Fitting a nanobody to a charged site on a bacterial pyrophosphokinase

A charged surface is a difficult partner, because a binder must replace the water it strips away with well-placed polar contacts. The site considered here, on bacterial 2-amino-4-hydroxy-6-hydroxymethyldihydropteridine pyrophosphokinase, mixes carboxylates and arginines across helix, strand and loop.

Target sequence: MTRAFLSLGSNMGDSLTLLRNAVDSLDGVVAVSPLYRTDPVGGPEQDPFLNIVVEIDTDLTPHELLGVCHRLEAAADRVRVVRWGPRTLDVDIVWMDGVTIAEPDLEIPHPRMRSRRFVMAPLADLAPDVAGADWREQAEGHVDRLGPLAAESH

Starting nanobody: QVQLQESGGGLVQAGGSLRLSCAAAGRTAFTKRMGWFRQAPGKEREFVGTMLVGVGETYYADSVKGRFIISRDNAKNTVYLQMNSLKPEDTAVYYCAASERNYFEPGAYTYWGQGTQVTVSS

Backbone model:
């Protein structure tokens, strides 16, 4: 069993459902961070982004785990409620304990994790040891902490 | 950073076929989608089709479904757009695009090529 962290993000109308379905499809879930919201900065108007980090314990190799991430993204795209473009779940491997990979198709730890507040804020909620003491100063962007992923009754 | 270069555009008669190529260079490990957009003179850029890089699934605009096929050569980091049964309304500059996200990142844009002209004559 290896401790790993996945970053999940979505910015389309049924984002909560996509995030919940993805978490429900993952094996070995240990913890799920609070939701965070990120508003786009500059450029065309877009829906806000929702982000979480998920902690898992896994026996999968890094490449097998990458395959899981790709399958979760593909499953989300098949549910096309927005007229067009593909929608839209991002699932990235952020960290795996004891793993360093820099290959053309896979990098772990994610080389941009520490500059991304939408990754680091939820990650720090689950794993302060991985996030480090200076993450607030190093990460860029603005996020709002929204609370747990759990579904609302209404 | 990812750099994209389109090629294969040109003049073709209606009903004909053309294959566009998009070569990707740079740090491509985090590319989640590669796809095609087009812009006719005086019109907004419109979506043509895209491929989920990880599993190879493809999605197309209704106007090109059944006529256009996206494929990828992973070893060459190249995406292709096979355009069949071309119509004059397919005339446009075609752009290859790549994204590390399924959405815009705050403060960043997706990567784009420079474009290649496709002209379909009657």
């Amino acid at each position: 069993m290896t401790r790993a962290f996945l970053s999940l993000g979505s910015n389309m109308g049924d984002s909560l459902t996509l995030l919940r379905n993805a978490v429900d499809s993952l094996d070995g879930v240990v913890a799920v961070s609070p939701l965070y919201r990120t508003d786009p900065v500059g450029g065309p108007e877009q829906d806000p982004f929702l982000n979480i980090v998920v902690e898992i314990d896994t026996d999968l190799t890094p490449h097998e785990l990458l395959g899981v991430c790709h399958r979760l993204e593909a499953a989300a795209d098949r549910v096309r409620v927005v007229r067009w473009g593909p929608r839209t779940l991002d699932v990235d491997i952020v960290w795996m304990d004891g793993v360093t990979i820099a290959e053309p198709d896979l990098e772990i730890p994610h080389p941009r994790m520490r500059s991304r507040r939408f990754v680091m804020a939820p990650l720090a909620d689950l794993a302060p040891d991985v996030a480090g003491a200076d993450w607030r100063e190093q990460a860029e962007g603005h996020v709002d902490r929204l609370g747990p992923l759990a579904a609302e009754s209404h | 950073q990812v750099q994209l270069q389109e090629s294969g555009g040109g003049l073709v008669q209606a009903g004909g076929s053309l294959r566009l190529s998009c070569a990707a260079a740079g740090r491509t490990a985090f590319t989640k989608r590669m796809g095609w957009f087009r812009q006719a003179p005086g019109k907004e850029r419109e979506f043509v089709g895209t491929m989920l890089v990880g599993v190879g699934e493809t999605y197309y605009a209704d106007s090109v479904k059944g006529r256009f096929i996206i494929s990828r050569d992973n070893a060459k980091n190249t995406v292709y757009l096979q355009m069949n049964s071309l119509k004059p309304e397919d005339t446009a500059v075609y752009y290859c695009a790549a994204s590390e996200r399924n959405y815009f990142e705050p403060g960043a844009y997706t990567y784009w090529g420079q474009g290649t002209q496709v002209t379909v004559s009657s």

All structures and binding effects are computed, not measured, and may be mistaken. Numbering is sequential along each chain rather than by an antibody scheme. Edits are always to the nanobody, and each mutant is compared with the template, the best design so far, which stays in place unless stated otherwise.

1. With R33Q in CDR1 and Y109W in CDR3, predicted binding is reduced. The binder's Arg33 forms a salt bridge with target Asp77, whereas its Tyr109 has no steady partner. Losing that charge is a plausible cause, but the edits are not separated and the mutant cannot be placed reliably.

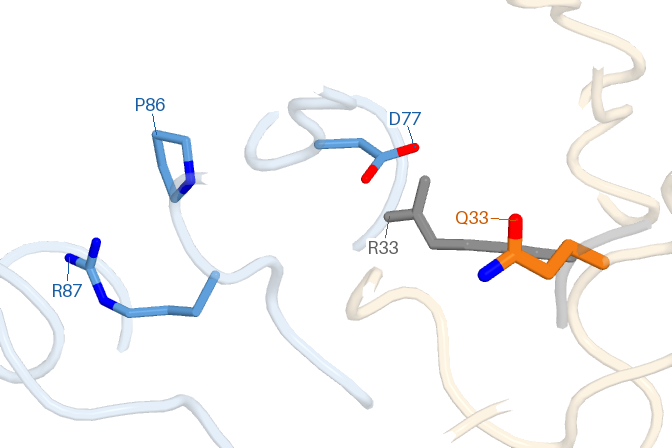
R33Q, with the old side chain in gray, the new in orange, and target Asp77, Pro86 and Arg87 in blue. Only one of the repeated predictions is pictured each time, with dashes for its possible hydrogen bonds; a bond that most other predictions lack is treated as absent in the text.

2. T50I, in CDR2, leaves predicted binding essentially unchanged. Threonine only grazes target Pro86 and isoleucine makes no lasting contact, which suggests a peripheral position.

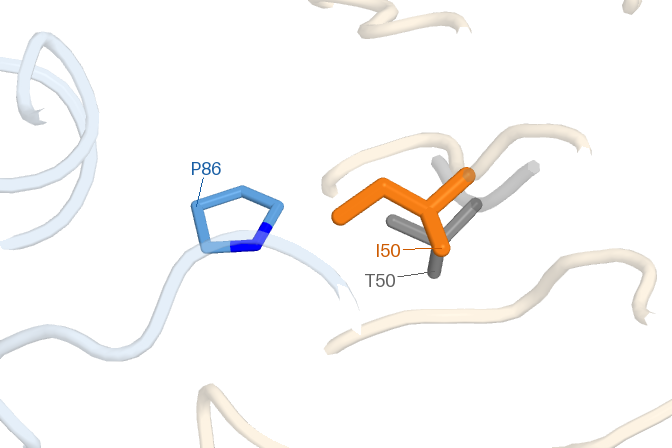
T50I beside target Pro86.

3. The CDR1 pair F30E and R33L is predicted to bind more weakly, and no dependable complex emerges. In the template, the binder's Phe30 rests against target Glu107, His110 and Pro111. Glutamate there may be repelled by Glu107, while leucine cannot replace the salt bridge to target Asp77.

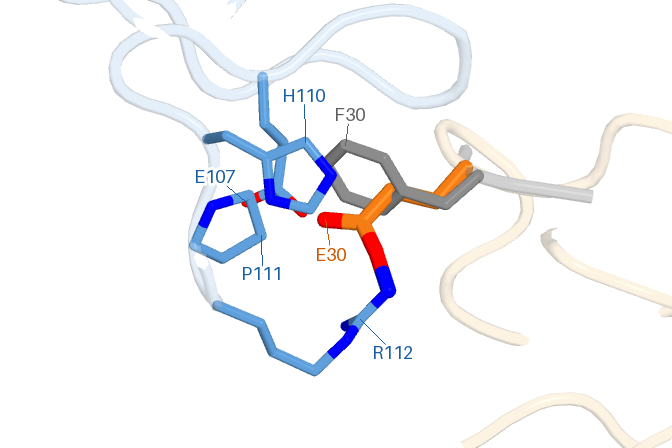
F30E with target Glu107, His110, Pro111 and Arg112.

4. A29L with R33K, both in CDR1, comes out behind in the prediction. The binder's Ala29 makes a backbone hydrogen bond to target Pro104, a close approach that leucine might crowd. Lysine keeps arginine's charge but has less reach. The mutant's placement is uncertain, and either edit could be responsible.

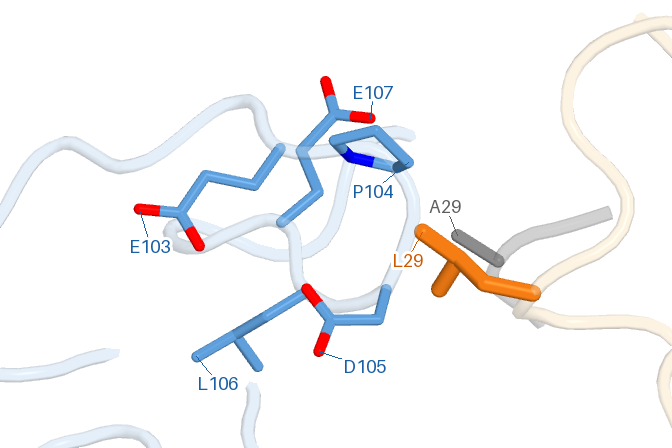
A29L along target Glu103 to Glu107.

5. Combining Y59W in CDR2 with N102Y in CDR3 is predicted to diminish binding. The binder's Tyr59 lies against target Asp77, and its Asn102 hydrogen-bonds to target Asp90 and the Leu89 backbone. Larger rings may not fit these polar spots, although there is no trustworthy model to check.

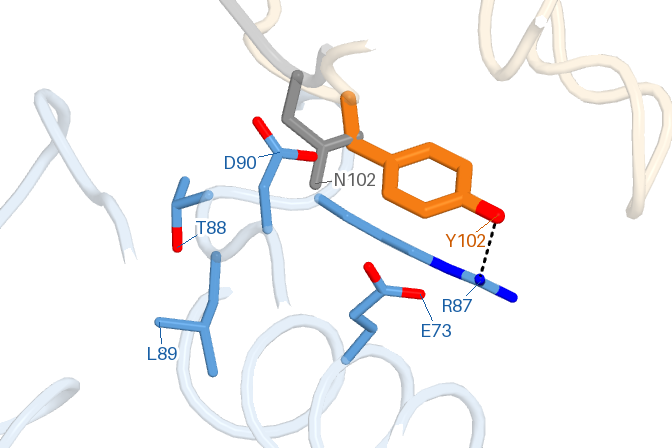
N102Y near target Glu73, Leu89 and Asp90.

6. F104K, in CDR3, is predicted to bind far more tightly and becomes the template. Phenylalanine contacts target Gln46 and Phe49; with lysine, the nanobody shifts and forms a salt bridge to Asp77 on the target helix. The binder's Lys32 also gains a bridge to target Asp90, and its Asn102 a hydrogen bond to the target's Glu73 backbone. These gains apparently outweigh the new lysine's proximity to target Arg80.

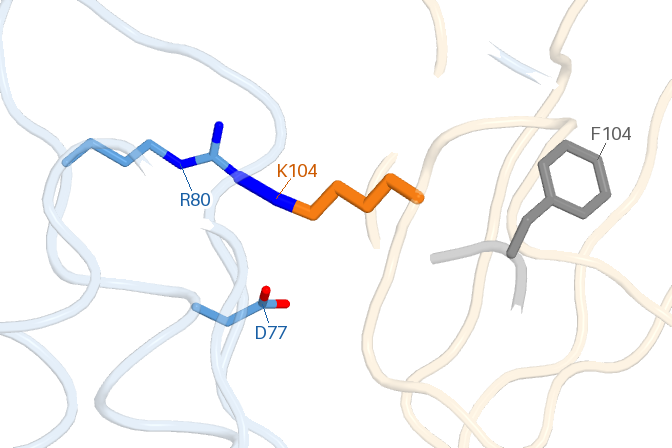
F104K with target Asp77 and Arg80, the old binder laid onto the new pose.

7. After E57T in CDR2, predicted binding is much weaker. Glutamate pairs with target Arg78, which the short, neutral threonine scarcely reaches. The bridge from binder Lys104 to target Asp77 also disappears, so the glutamate may help position the nanobody along the helix.

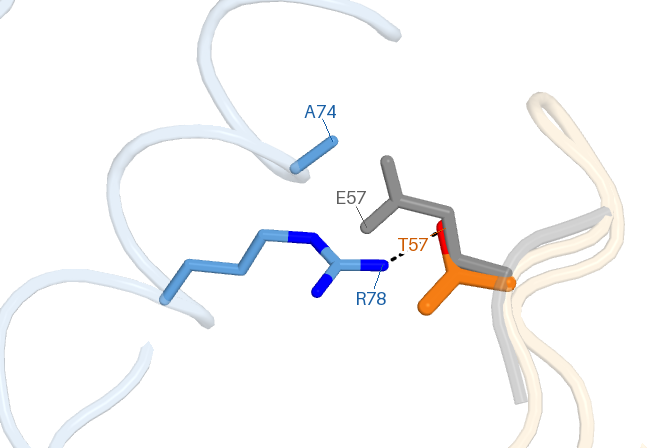
E57T beside target Ala74 and Arg78.

8. The mutant carrying R27G in CDR1 and E105Y in CDR3 is predicted to bind more weakly. Tyrosine gains a hydrogen bond to target Gln46, but glycine gives up the salt bridge to target Glu107, and binder Arg101 loses its bridge to target Asp90. The new contact seems insufficient compensation.

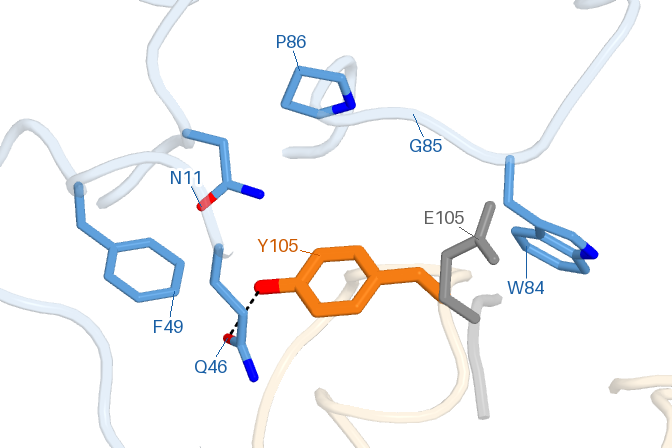
E105Y among target Gln46, Phe49, Trp84 and Pro86.

9. E57M in CDR2 together with E100D in CDR3 falls far behind in the prediction. Aspartate pairs with target Arg112 as well as Arg116, while methionine lies against target Arg78 without balancing its charge. As with E57T, binder Lys104 loses its bridge to target Asp77, pointing to position 57 as the likelier cause.

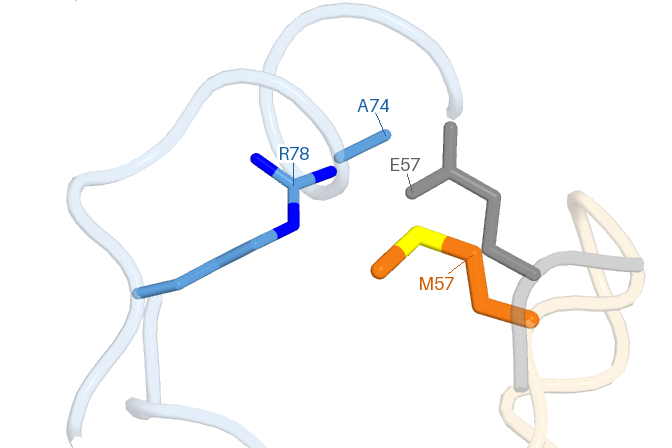
E57M beside target Ala74 and Arg78.

10. With A29H in CDR1 and R101Y in CDR3, predicted binding is sharply reduced, and the complex is poorly defined. Histidine may be too bulky where alanine nestles against target Asp105 and Leu106, and tyrosine cannot reproduce arginine's salt bridge to target Asp90.

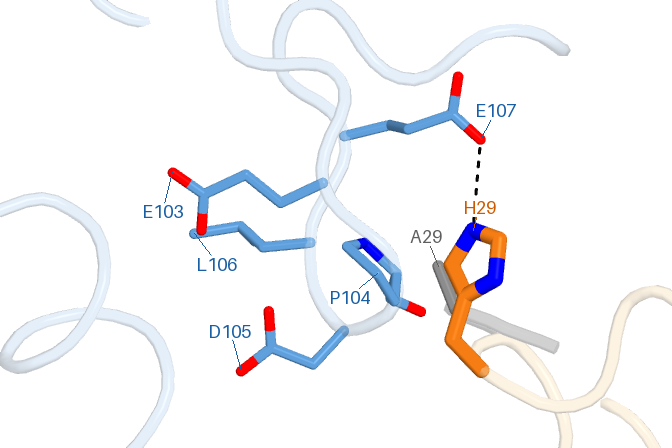
A29H along target Glu103 to Glu107.

11. R27I in CDR1 plus Y103Q in CDR3 comes out about level in the prediction. Isoleucine drops the bridge to target Glu107, and of tyrosine's contacts with target Asn11, Phe49 and Thr88, glutamine keeps only the last. Neither original side chain appears essential, so the lost Glu107 bridge alone probably does not explain mutant 8.

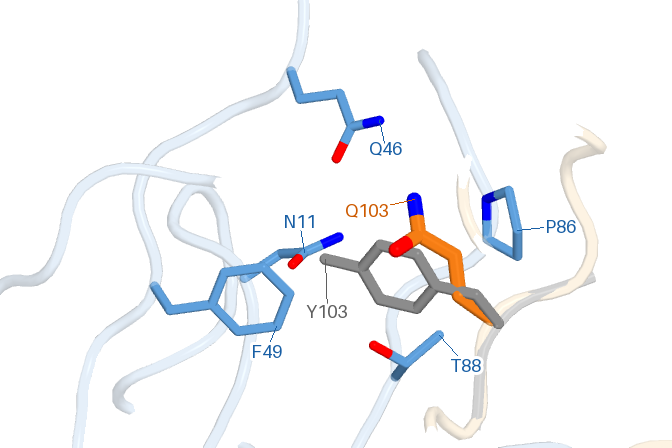
Y103Q with target Asn11, Phe49 and Thr88.

12. For N102Q and Y103F, neighbours in CDR3, predicted binding is weaker. The nanobody shifts, glutamine loses asparagine's hydrogen bonds to the target backbone at Glu73 and Leu89, and phenylalanine moves onto target Phe118. One extra methylene may put the amide out of register, though the ring edit could also contribute.

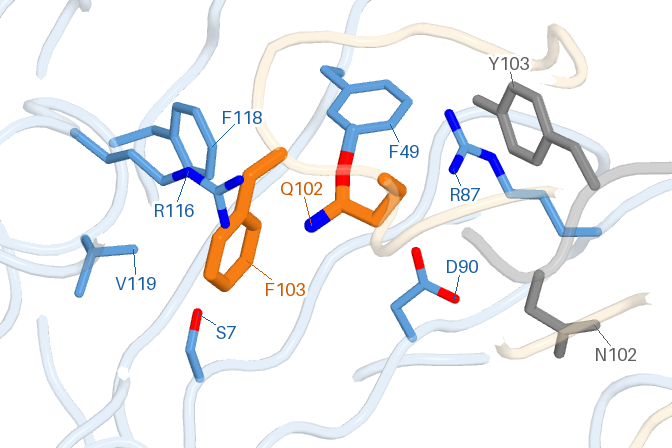
N102Q and Y103F with target Phe49, Asp90 and Phe118, the old binder laid onto the new pose.

13. N102S and Y103G, at the same positions, are predicted to boost binding greatly, and both enter the template. Serine keeps the hydrogen bond to the target's Leu89 backbone, adds one to Asp90 and sits against Glu73. Glycine surrenders nearly all of tyrosine's contacts. A smaller, more flexible loop may settle better here, but the credit belongs to the pair.

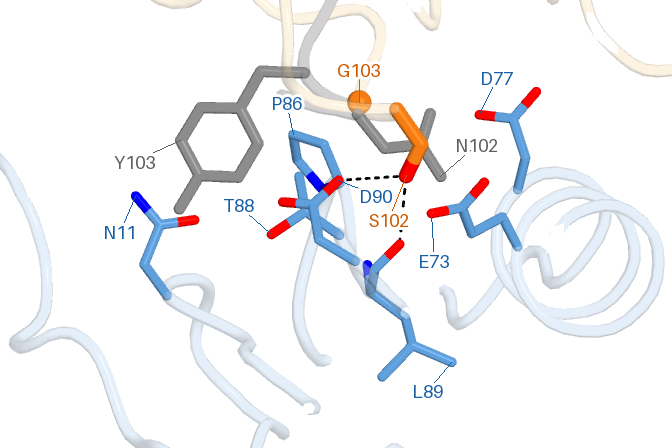
N102S and Y103G near target Glu73, Thr88, Leu89 and Asp90.

14. A29S, in CDR1, makes no appreciable difference to predicted binding. Serine retains the backbone bond to target Pro104 and adds a hydrogen bond to Glu107, but no longer rests on Leu106. The new bond may merely repay the cost of shedding water.

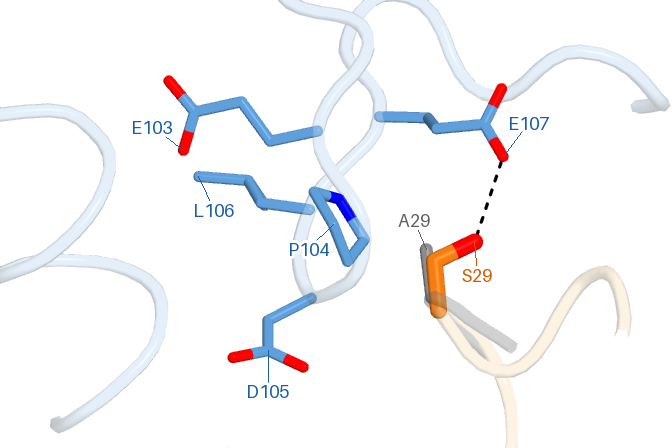
A29S along target Glu103 to Glu107.

15. When A29S is joined by F30L in CDR1, predicted binding is improved, and both edits are carried forward. Leucine keeps phenylalanine's contacts with target His110 and Pro111 and exchanges Glu107 for Arg112. Serine now both bonds to target Glu107 and touches Leu106. Since A29S alone is neutral, the gain probably comes from leucine, by itself or in cooperation with serine.

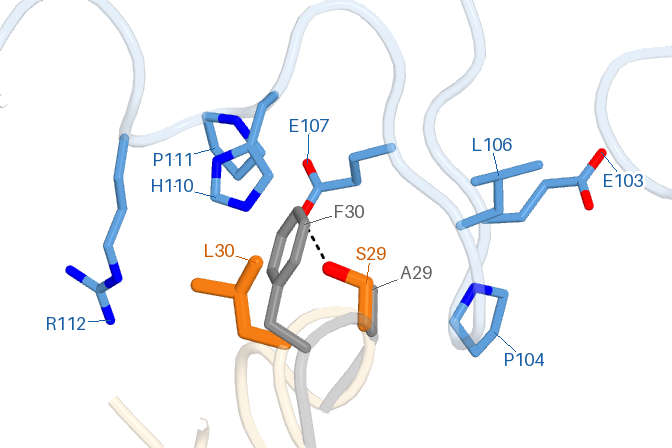
A29S and F30L with target Glu107, His110, Pro111 and Arg112.

16. The CDR3 combination of S102Y and Y111D is predicted to bind far more weakly, with no credible bound arrangement. The binder's Tyr111 only brushes target Arg112, whereas its Ser102 hydrogen-bonds to target Leu89 and Asp90. Crowding at position 102 would fit mutant 5 too, although neither mutant isolates it.

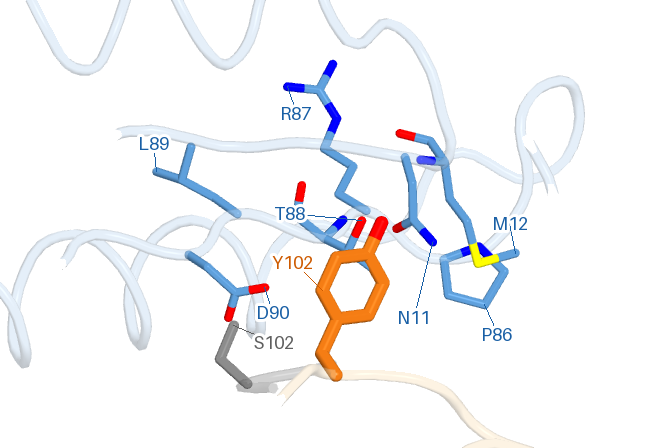
S102Y near target Thr88, Leu89 and Asp90, the mutant laid onto the template's pose.

The best design is mutant 15, which carries A29S, F30L, N102S, Y103G and F104K. It is predicted to bind far more tightly than the starting nanobody, through a confidently modelled interface.

Final sequence: QVQLQESGGGLVQAGGSLRLSCAAAGRTSLTKRMGWFRQAPGKEREFVGTMLVGVGETYYADSVKGRFIISRDNAKNTVYLQMNSLKPEDTAVYYCAASERSGKEPGAYTYWGQGTQVTVSS

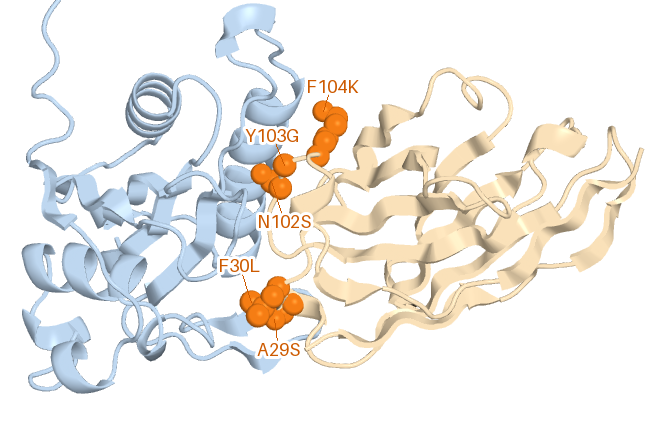
The final complex, with the target in pale blue, the binder in pale orange and the changed side chains as orange spheres.

The predictions favor a binder that answers this target's charges locally. Along the target helix, that means lysine at binder position 104 facing Asp77, probably supported by arginine at 33, and glutamate at 57 facing Arg78. The binder's Lys32 meets target Glu73, Asp90 and Asp92, and its Glu100 meets target Arg112 and Arg116, although neither contribution is tested alone.

Between these charges, the predictions favor compact side chains on the binder: serine at 102 paired with glycine at 103, alanine or serine at 29, and leucine at 30. The clearest thing to avoid is removing the negative charge at 57. Paired edits also argue, less directly, against replacing the binder's Arg33 or adding bulk at 29 or 102.